# Side-chain replacements in a minibinder against a STAS/SEC14 domain-containing protein

The site on this STAS/SEC14 domain-containing protein mixes aliphatic and aromatic side chains with charged and polar groups. A binder must cover the nonpolar surface without leaving polar atoms cut off from both water and a partner.

Target sequence: MIEIGQEPAHNLVTMRIGGELSPEDQDAATPELEQLIEGADGALNAVIILDDQKSWKLEALWKALKFDVRHHNDFRRVAVVGQTDGEKAGVGASRKLTGAEVEFFLMDELDDARAWAIAT

Starting binder, 67 residues: HPLTEEEEKIQEEMLEELEEVVEKYKGEGVTKEILDDIAEVVEKYRNHFLFGPFVAPIIAAWFGLNN

Computed backbone of the complex, before any changes:
Amino acid sequence: MIEIGQEPAHNLVTMRIGGELSPEDQDAATPELEQLIEGADGALNAVIILDDQKSWKLEALWKALKFDVRHHNDFRRVAVVGQTDGEKAGVGASRKLTGAEVEFFLMDELDDARAWAIAT
Amino acid sequence: HPLTEEEEKIQEEMLEELEEVVEKYKGEGVTKEILDDIAEVVEKYRNHFLFGPFVAPIIAAWFGLNN
């Protein structure tokens, strides 16, 4: 499941990812994200919340990676909000793979994550 | 920021290789073997392309489940 919110005044998209992520979830998210990218003044800021996220179906993973490759320069900051040391370590490992600035925040740090993501 | 023609060609080549991995394992869940094959493709092209916003939550979720 992917739920998308936006704050256009801050070039911000918020994505809540929960449960098992299906290819249909990614297909629904992609046109919304591309519309936001087109409307943005520069690159987008993102907050991505991992809410009891379990796994990605392989086709969903492929669609997300394909989106990432095609829009690799369209995001400035990505705040990943989660709960575990494993998730934090994974965010750390991802930094070398993206041109976006990436940081990990705990669930009780959601306000800090948003503030960091939109800070200029 | 638009890609150069050379960067677009390299991006297309990487996407084709990633699609081959996905087709090889079609119908399966995400496993270590699949992630290793994807990582091999990504490493081959890492100096030419950077991923967007989803690579971070993907790796975070994978590490969170495997650690």
């Amino acid at each position: 499941m992917i739920e998308i919110g936006q704050e256009p005044a801050h070039n911000l998209v918020t994505m809540r990812i929960g449960g098992e992520l299906s290819p249909e979830d990614q297909d629904a998210a992609t046109p919304e994200l591309e519309q936001l990218i087109e409307g943005a003044d520069g690159a987008l800021n993102a907050v991505i919340i991992l809410d009891d996220q379990k796994s990605w179906k392989l086709e969903a993973l492929w669609k997300a990676l394909k989106f990432d490759v095609r829009h690799h320069n369209d995001f400035r900051r990505v705040a990943v909000v989660g709960q575990t040391d494993g998730e934090k370590a994974g965010v750390g490992a991802s930094r070398k793979l993206t041109g976006a600035e990436v940081e990990f925040f705990l669930m009780d740090e959601l306000d800090d994550a948003r503030a960091w993501a939109i800070a200029t | 920021h638009p890609l150069t023609e050379e960067e677009e060609k390299i991006q297309e080549e990487m996407l084709e290789e990633l699609e081959e991995v996905v087709e090889k394992y079609k119908g399966e869940g995400v496993t270590k073997e699949i992630l290793d094959d994807i990582a091999e493709v990504v490493e081959k092209y890492r100096n030419h392309f950077l991923f967007g916003p989803f690579v971070a939550p993907i790796i975070a979720a994978w590490f969170g489940l495997n650690n």

All structures here are computed models, and the binding outcomes are predictions drawn from them rather than measurements. Each variant is compared with the parent, the best design up to that point, and its replacements are carried forward only where stated.

## 1. E19W

Binder E19, in helix 1, lies against target W62. Tryptophan here leaves predicted stability about the same. It also meets W62, but binder L15 and L18 lose that contact, suggesting that the new ring merely displaces its neighbours.

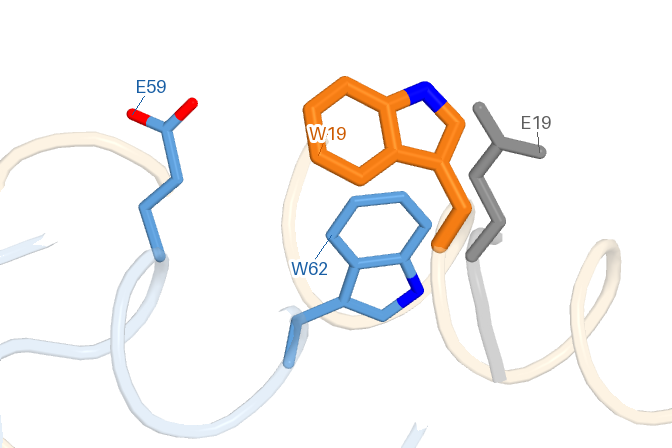
E19W beside target E59 and W62, with the old side chain gray, the new one orange and target residues blue. Only one of the repeated predictions is pictured each time, with dashes for its possible hydrogen bonds; the text follows the consensus of the predictions, so the two can differ.

## 2. L35H + F54W + F63L

Binder L35, in helix 2, grazes target L61. In helix 3, F54 sits among target M15, Q26, L33, W56, A64, F67 and D68, and F63 covers target G86, A89, G90 and A93. The combination is expected neither to help nor to hurt. H35 has no steady contact, W54 adds target I2 and I17, and L63 keeps only A89 and G90. Gains and losses may cancel.

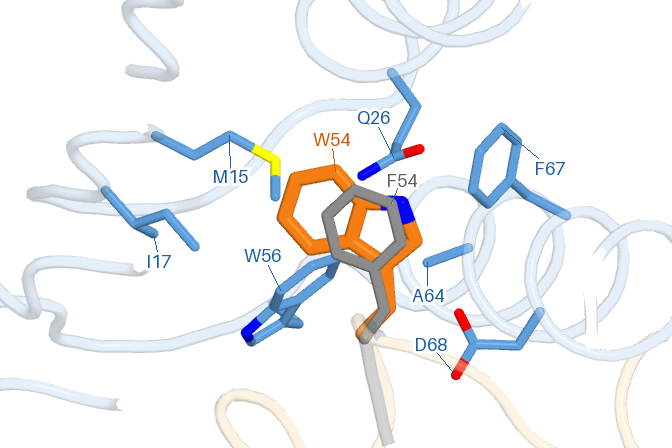
F54W among target M15, I17, Q26, W56, F67 and D68.

## 3. K26F

Binder K26, in the loop after helix 1, only brushes target L58. The modelled interface is essentially unchanged in quality. Phenylalanine is just as peripheral, so it probably buries little surface.

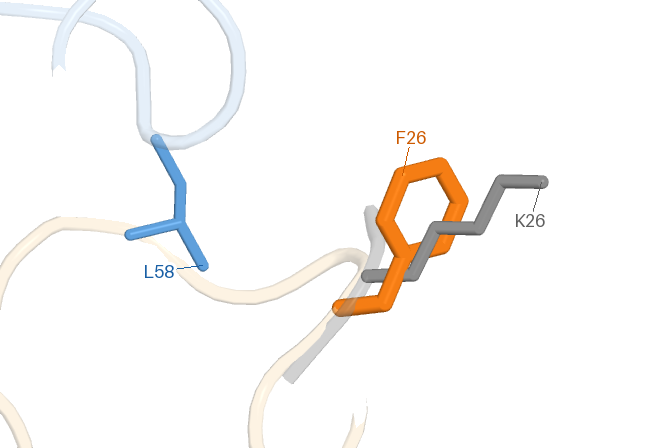
K26F near target L58.

## 4. Y25Q

Binder Y25, at the end of helix 1, has marginal contact with target L58. Predicted stability holds level. Glutamine skims the same residue, suggesting that the ring contributes little to the interface.

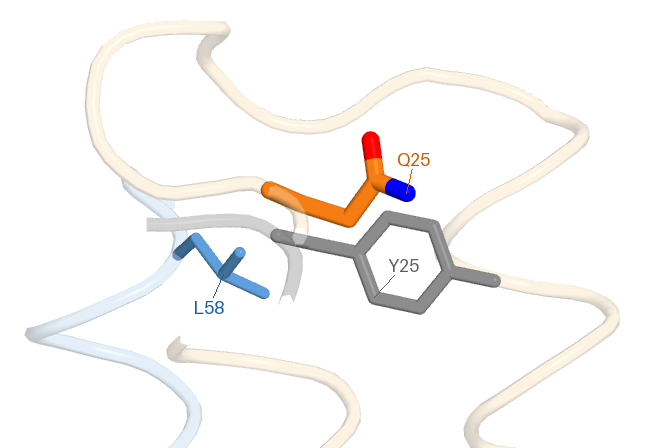
Y25Q near target L58.

## 5. I58Y + I59Q + A60T

In binder helix 3, I58 touches target W56, L61 and L65, I59 meets target G90 and S94, and A60 meets target E87. Together the replacements are predicted to be about neutral. Y58 loses W56, while Q59 adds target A93 and L97 and T60 adds G90. Wider coverage may be offset by the cost of burying polar groups.

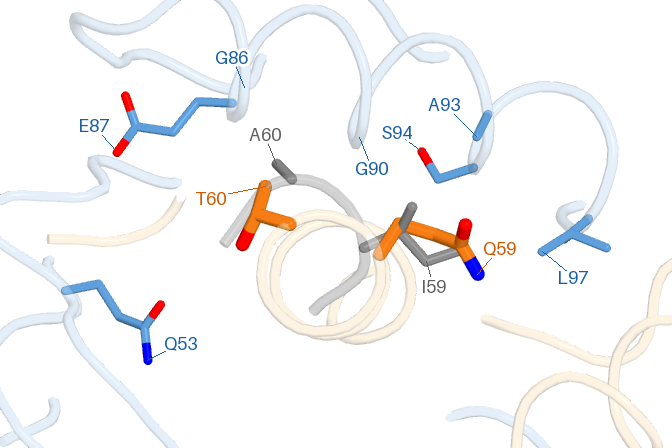
I59Q + A60T with target E87, G90, A93, S94 and L97.

## 6. F63L

Binder F63 rests on the small target residues G86, A89, G90 and A93. With leucine alone, the modelled interface neither improves nor deteriorates. L63 keeps all but A93, so a smaller nonpolar group appears sufficient.

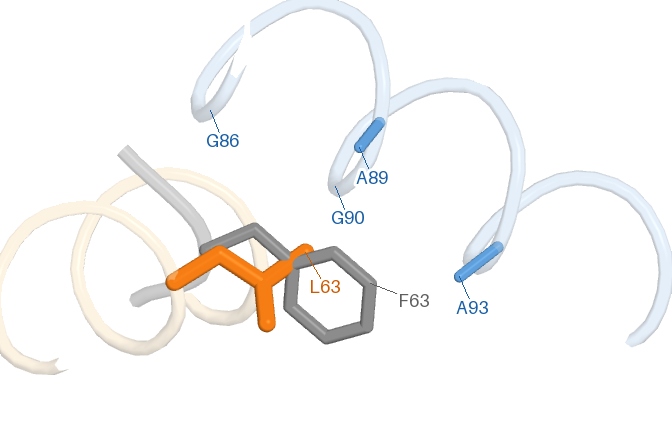
F63L over target G86, A89, G90 and A93.

## 7. L18F

Binder L18, in helix 1, contacts target W62. The replacement is expected to make little difference. F18 also reaches target L65, and binder I38 gains target L61; the contacts do not explain why no benefit follows.

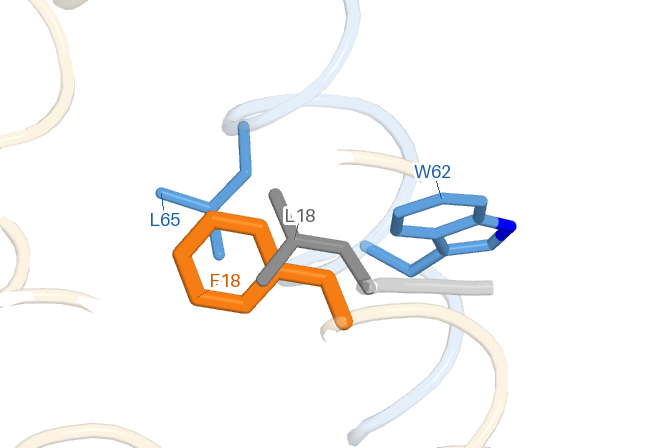
L18F beside target W62 and L65.

## 8. V55N

Binder V55, early in helix 3, touches target L97 and hydrogen-bonds through its backbone to target D68. The complex is predicted to be about as stable with asparagine. N55 keeps both interactions and adds target S94, but binder F51 and G52 lose backbone-to-backbone bonds with L97 and D68, respectively, perhaps cancelling the gain.

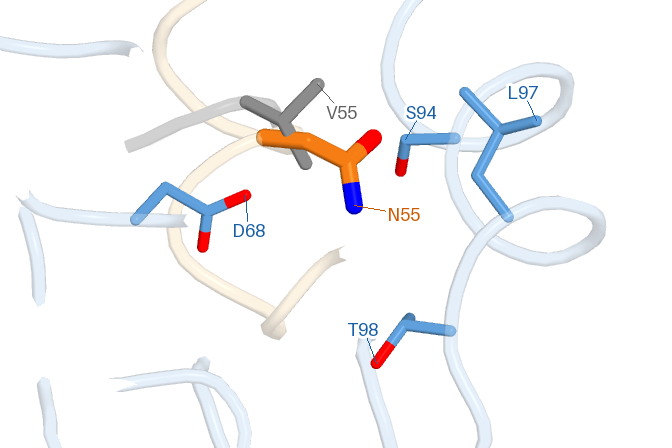
V55N with target D68, S94, L97 and T98.

## 9. A60L

Binder A60 lies against target E87. No clear change is predicted with leucine. L60 extends to target L50 and G90, while binder V55, P57 and F63 lose target L97, I48 and G86, respectively. The added bulk may shift helix 3 without improving its fit.

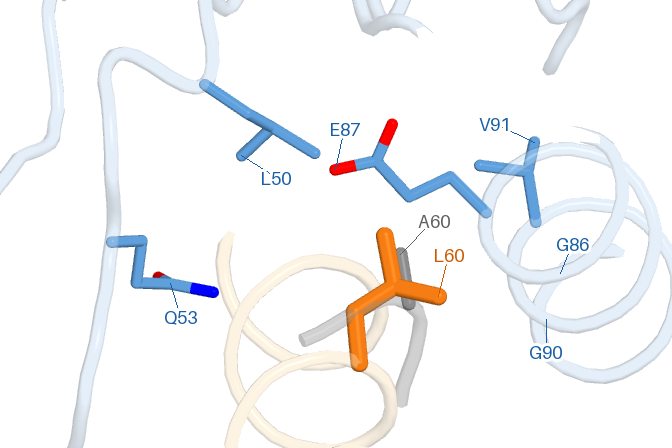
A60L with target L50, E87 and G90.

## 10. F54R

Binder F54 occupies the largely nonpolar pocket that includes target M15, L33, W56, A64 and F67. Arginine is predicted to destabilize the complex. R54 keeps target M15 and D68 and hydrogen-bonds to target Q26, but loses L33, W56, A64 and F67. Lost packing and a buried charge are the likely costs, consistent with the tolerance of tryptophan in variant 2.

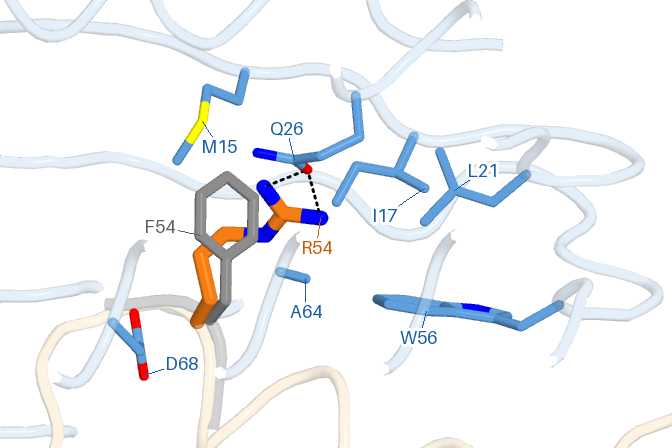
F54R among target M15, Q26, W56, A64 and D68.

## 11. P53I + I59F + G64R

Binder P53, in the loop before helix 3, touches target F67 and F75. I59 meets target G90 and S94, and G64, late in that helix, hardly reaches target T84, G86 and E87. The modelled interface improves, and this variant becomes the parent.

I53 adds target M15, A46 and I48, plus a backbone hydrogen bond to target D68, plausibly through the amide hydrogen that proline lacks. F59 adds target A93 and L97. R64 lies along target K54 and hydrogen-bonds to the backbone of target Q53 and K54. Any of these could contribute, and none is tested alone.

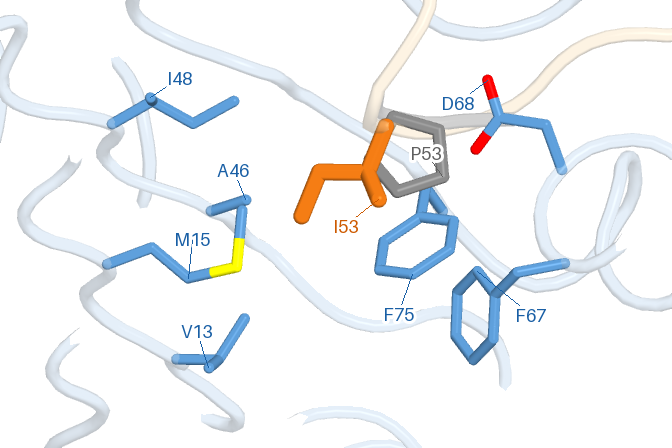
P53I among target M15, A46, I48, F67, D68 and F75.

## 12. P57N

In the new parent, binder P57 in helix 3 contacts target I17 and I48, and its backbone hydrogen-bonds to target Q53. Asparagine is expected to be roughly neutral. N57 touches target L50 and W56 instead, and binder F51 also changes partners, suggesting a rearrangement with no net gain.

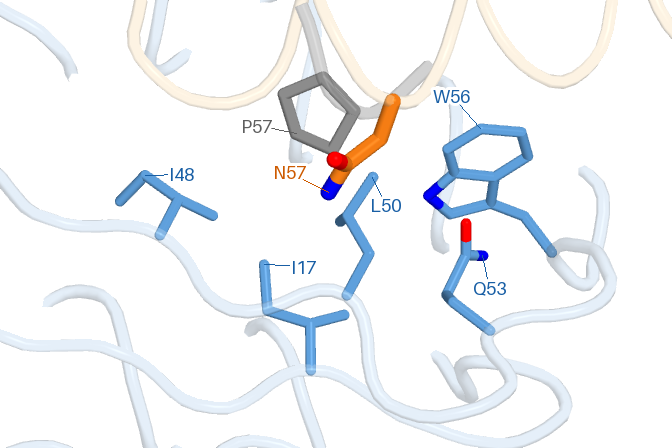
P57N with target I17, I48, L50, Q53 and W56.

## 13. I34V

Binder I34, in helix 2, now only skims target L58. Shortening it leaves the predicted stability much as it was. Valine makes the same faint contact and probably preserves the local nonpolar packing.

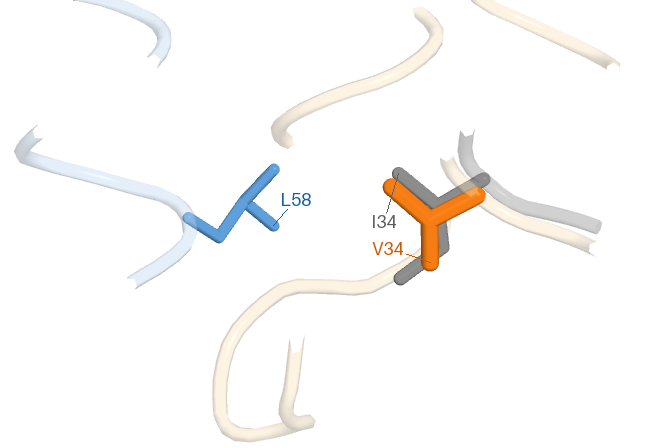
I34V near target L58.

## 14. I34Q

The same binder I34, at the edge of target L58, becomes glutamine. The modelled interface deteriorates. Q34 contacts L58 more fully, but binder V30 loses it and binder V55 loses target L97. Since valine is tolerated, the polar amide may be disturbing a position that prefers hydrocarbon.

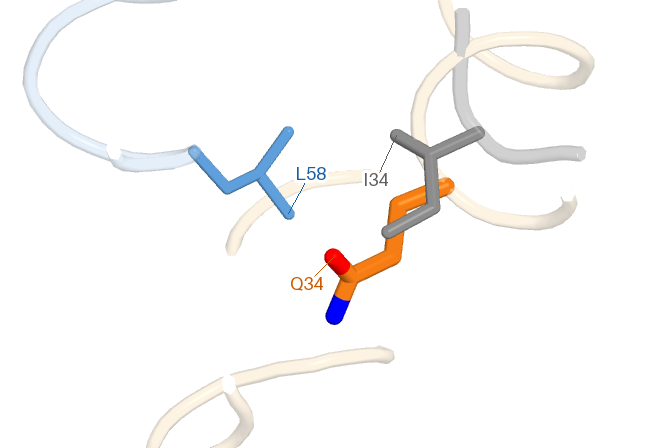
I34Q near target L58.

## 15. L15V

Binder L15, in helix 1, spans target W62, K66 and V69. This replacement is expected to hurt. V15 retains only W62, so shorter reach is a likely cause, possibly compounded by valine's lower helix propensity.

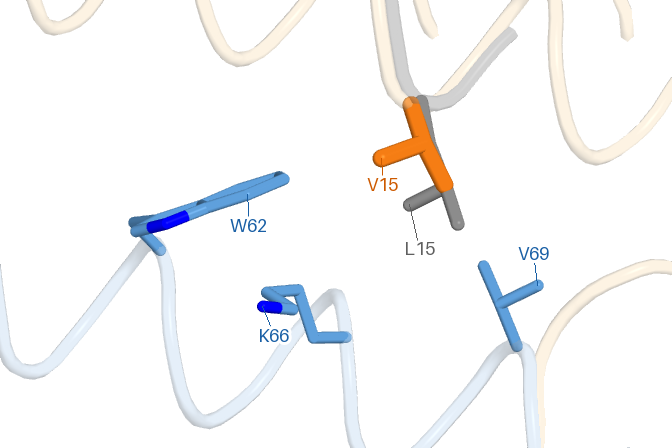
L15V with target W62, K66 and V69.

## 16. P57A

Binder P57 sits against target I17 and I48, with its backbone bonded to target Q53. Alanine is predicted to stabilize the complex greatly and is carried into the parent. A57 keeps the hydrogen bond and gives up the packing, while binder F54 gains I17, A39 gains target L97 and R64 gains target D52.

Removing proline seems insufficient, because asparagine gives no benefit. A small, helix-favoring residue may let helix 3 seat better, although the contacts alone do not explain the size of the effect.

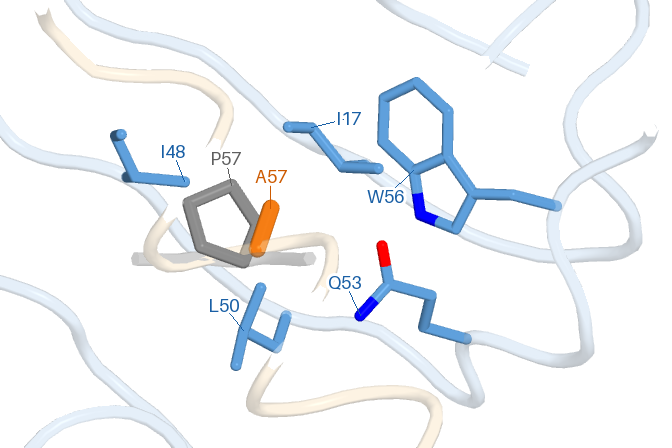
P57A with target I17, I48, L50, Q53 and W56.

## 17. G52S

Binder G52, in the loop before helix 3, hydrogen-bonds to target D68 using only its backbone. With serine the modelled interface improves, and the replacement is kept. S52 retains a backbone bond to D68, adds hydroxyl bonds to that residue's side chain and backbone, and touches target F75. The hydroxyl probably helps satisfy a carboxylate that the binder shields from water.

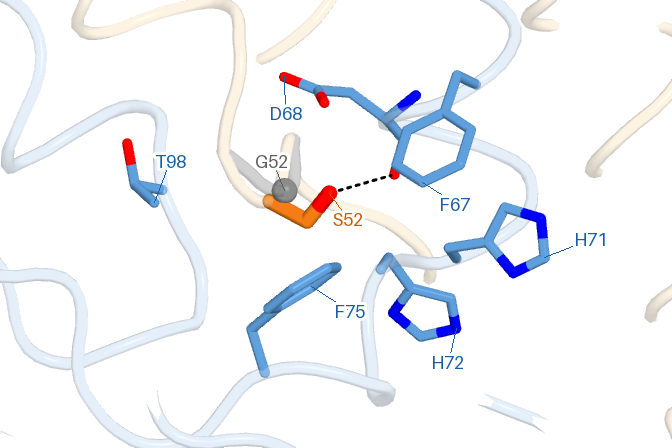
G52S with target F67, D68, H71, H72, F75 and T98.

## Final design and preferences of the site

The best design overall carries G52S + P53I + P57A + I59F + G64R. Its interface is modelled with confidence, and its complex is predicted to be far more stable than that of the start.

Final sequence: HPLTEEEEKIQEEMLEELEEVVEKYKGEGVTKEILDDIAEVVEKYRNHFLFSIFVAAIFAAWFRLNN

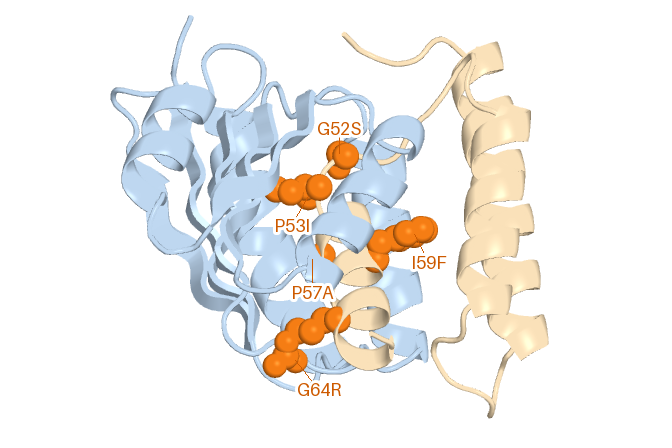
The final complex, with the target pale blue, the binder pale orange and side chains that differ from the start as orange spheres.

The predictions favor an interface centred on binder positions 51 to 59. Target D68 receives hydrogen bonds from the backbone of binder residues 52 to 55 and from a small hydroxyl side chain at 52. Beside this polar anchor, the models favor an aromatic ring at 54 and alanine at 57. Isoleucine at 53, phenylalanine at 59 and arginine at 64 are favored as a set. In helix 1, position 15 is best served by a side chain with leucine's reach across target W62, K66 and V69.

The predictions argue against arginine in the pocket at binder position 54, glutamine at 34 and shortening at 15. Larger nonpolar groups at 18, 19, 26 or 60 bring no expected benefit, even where they touch more of the target.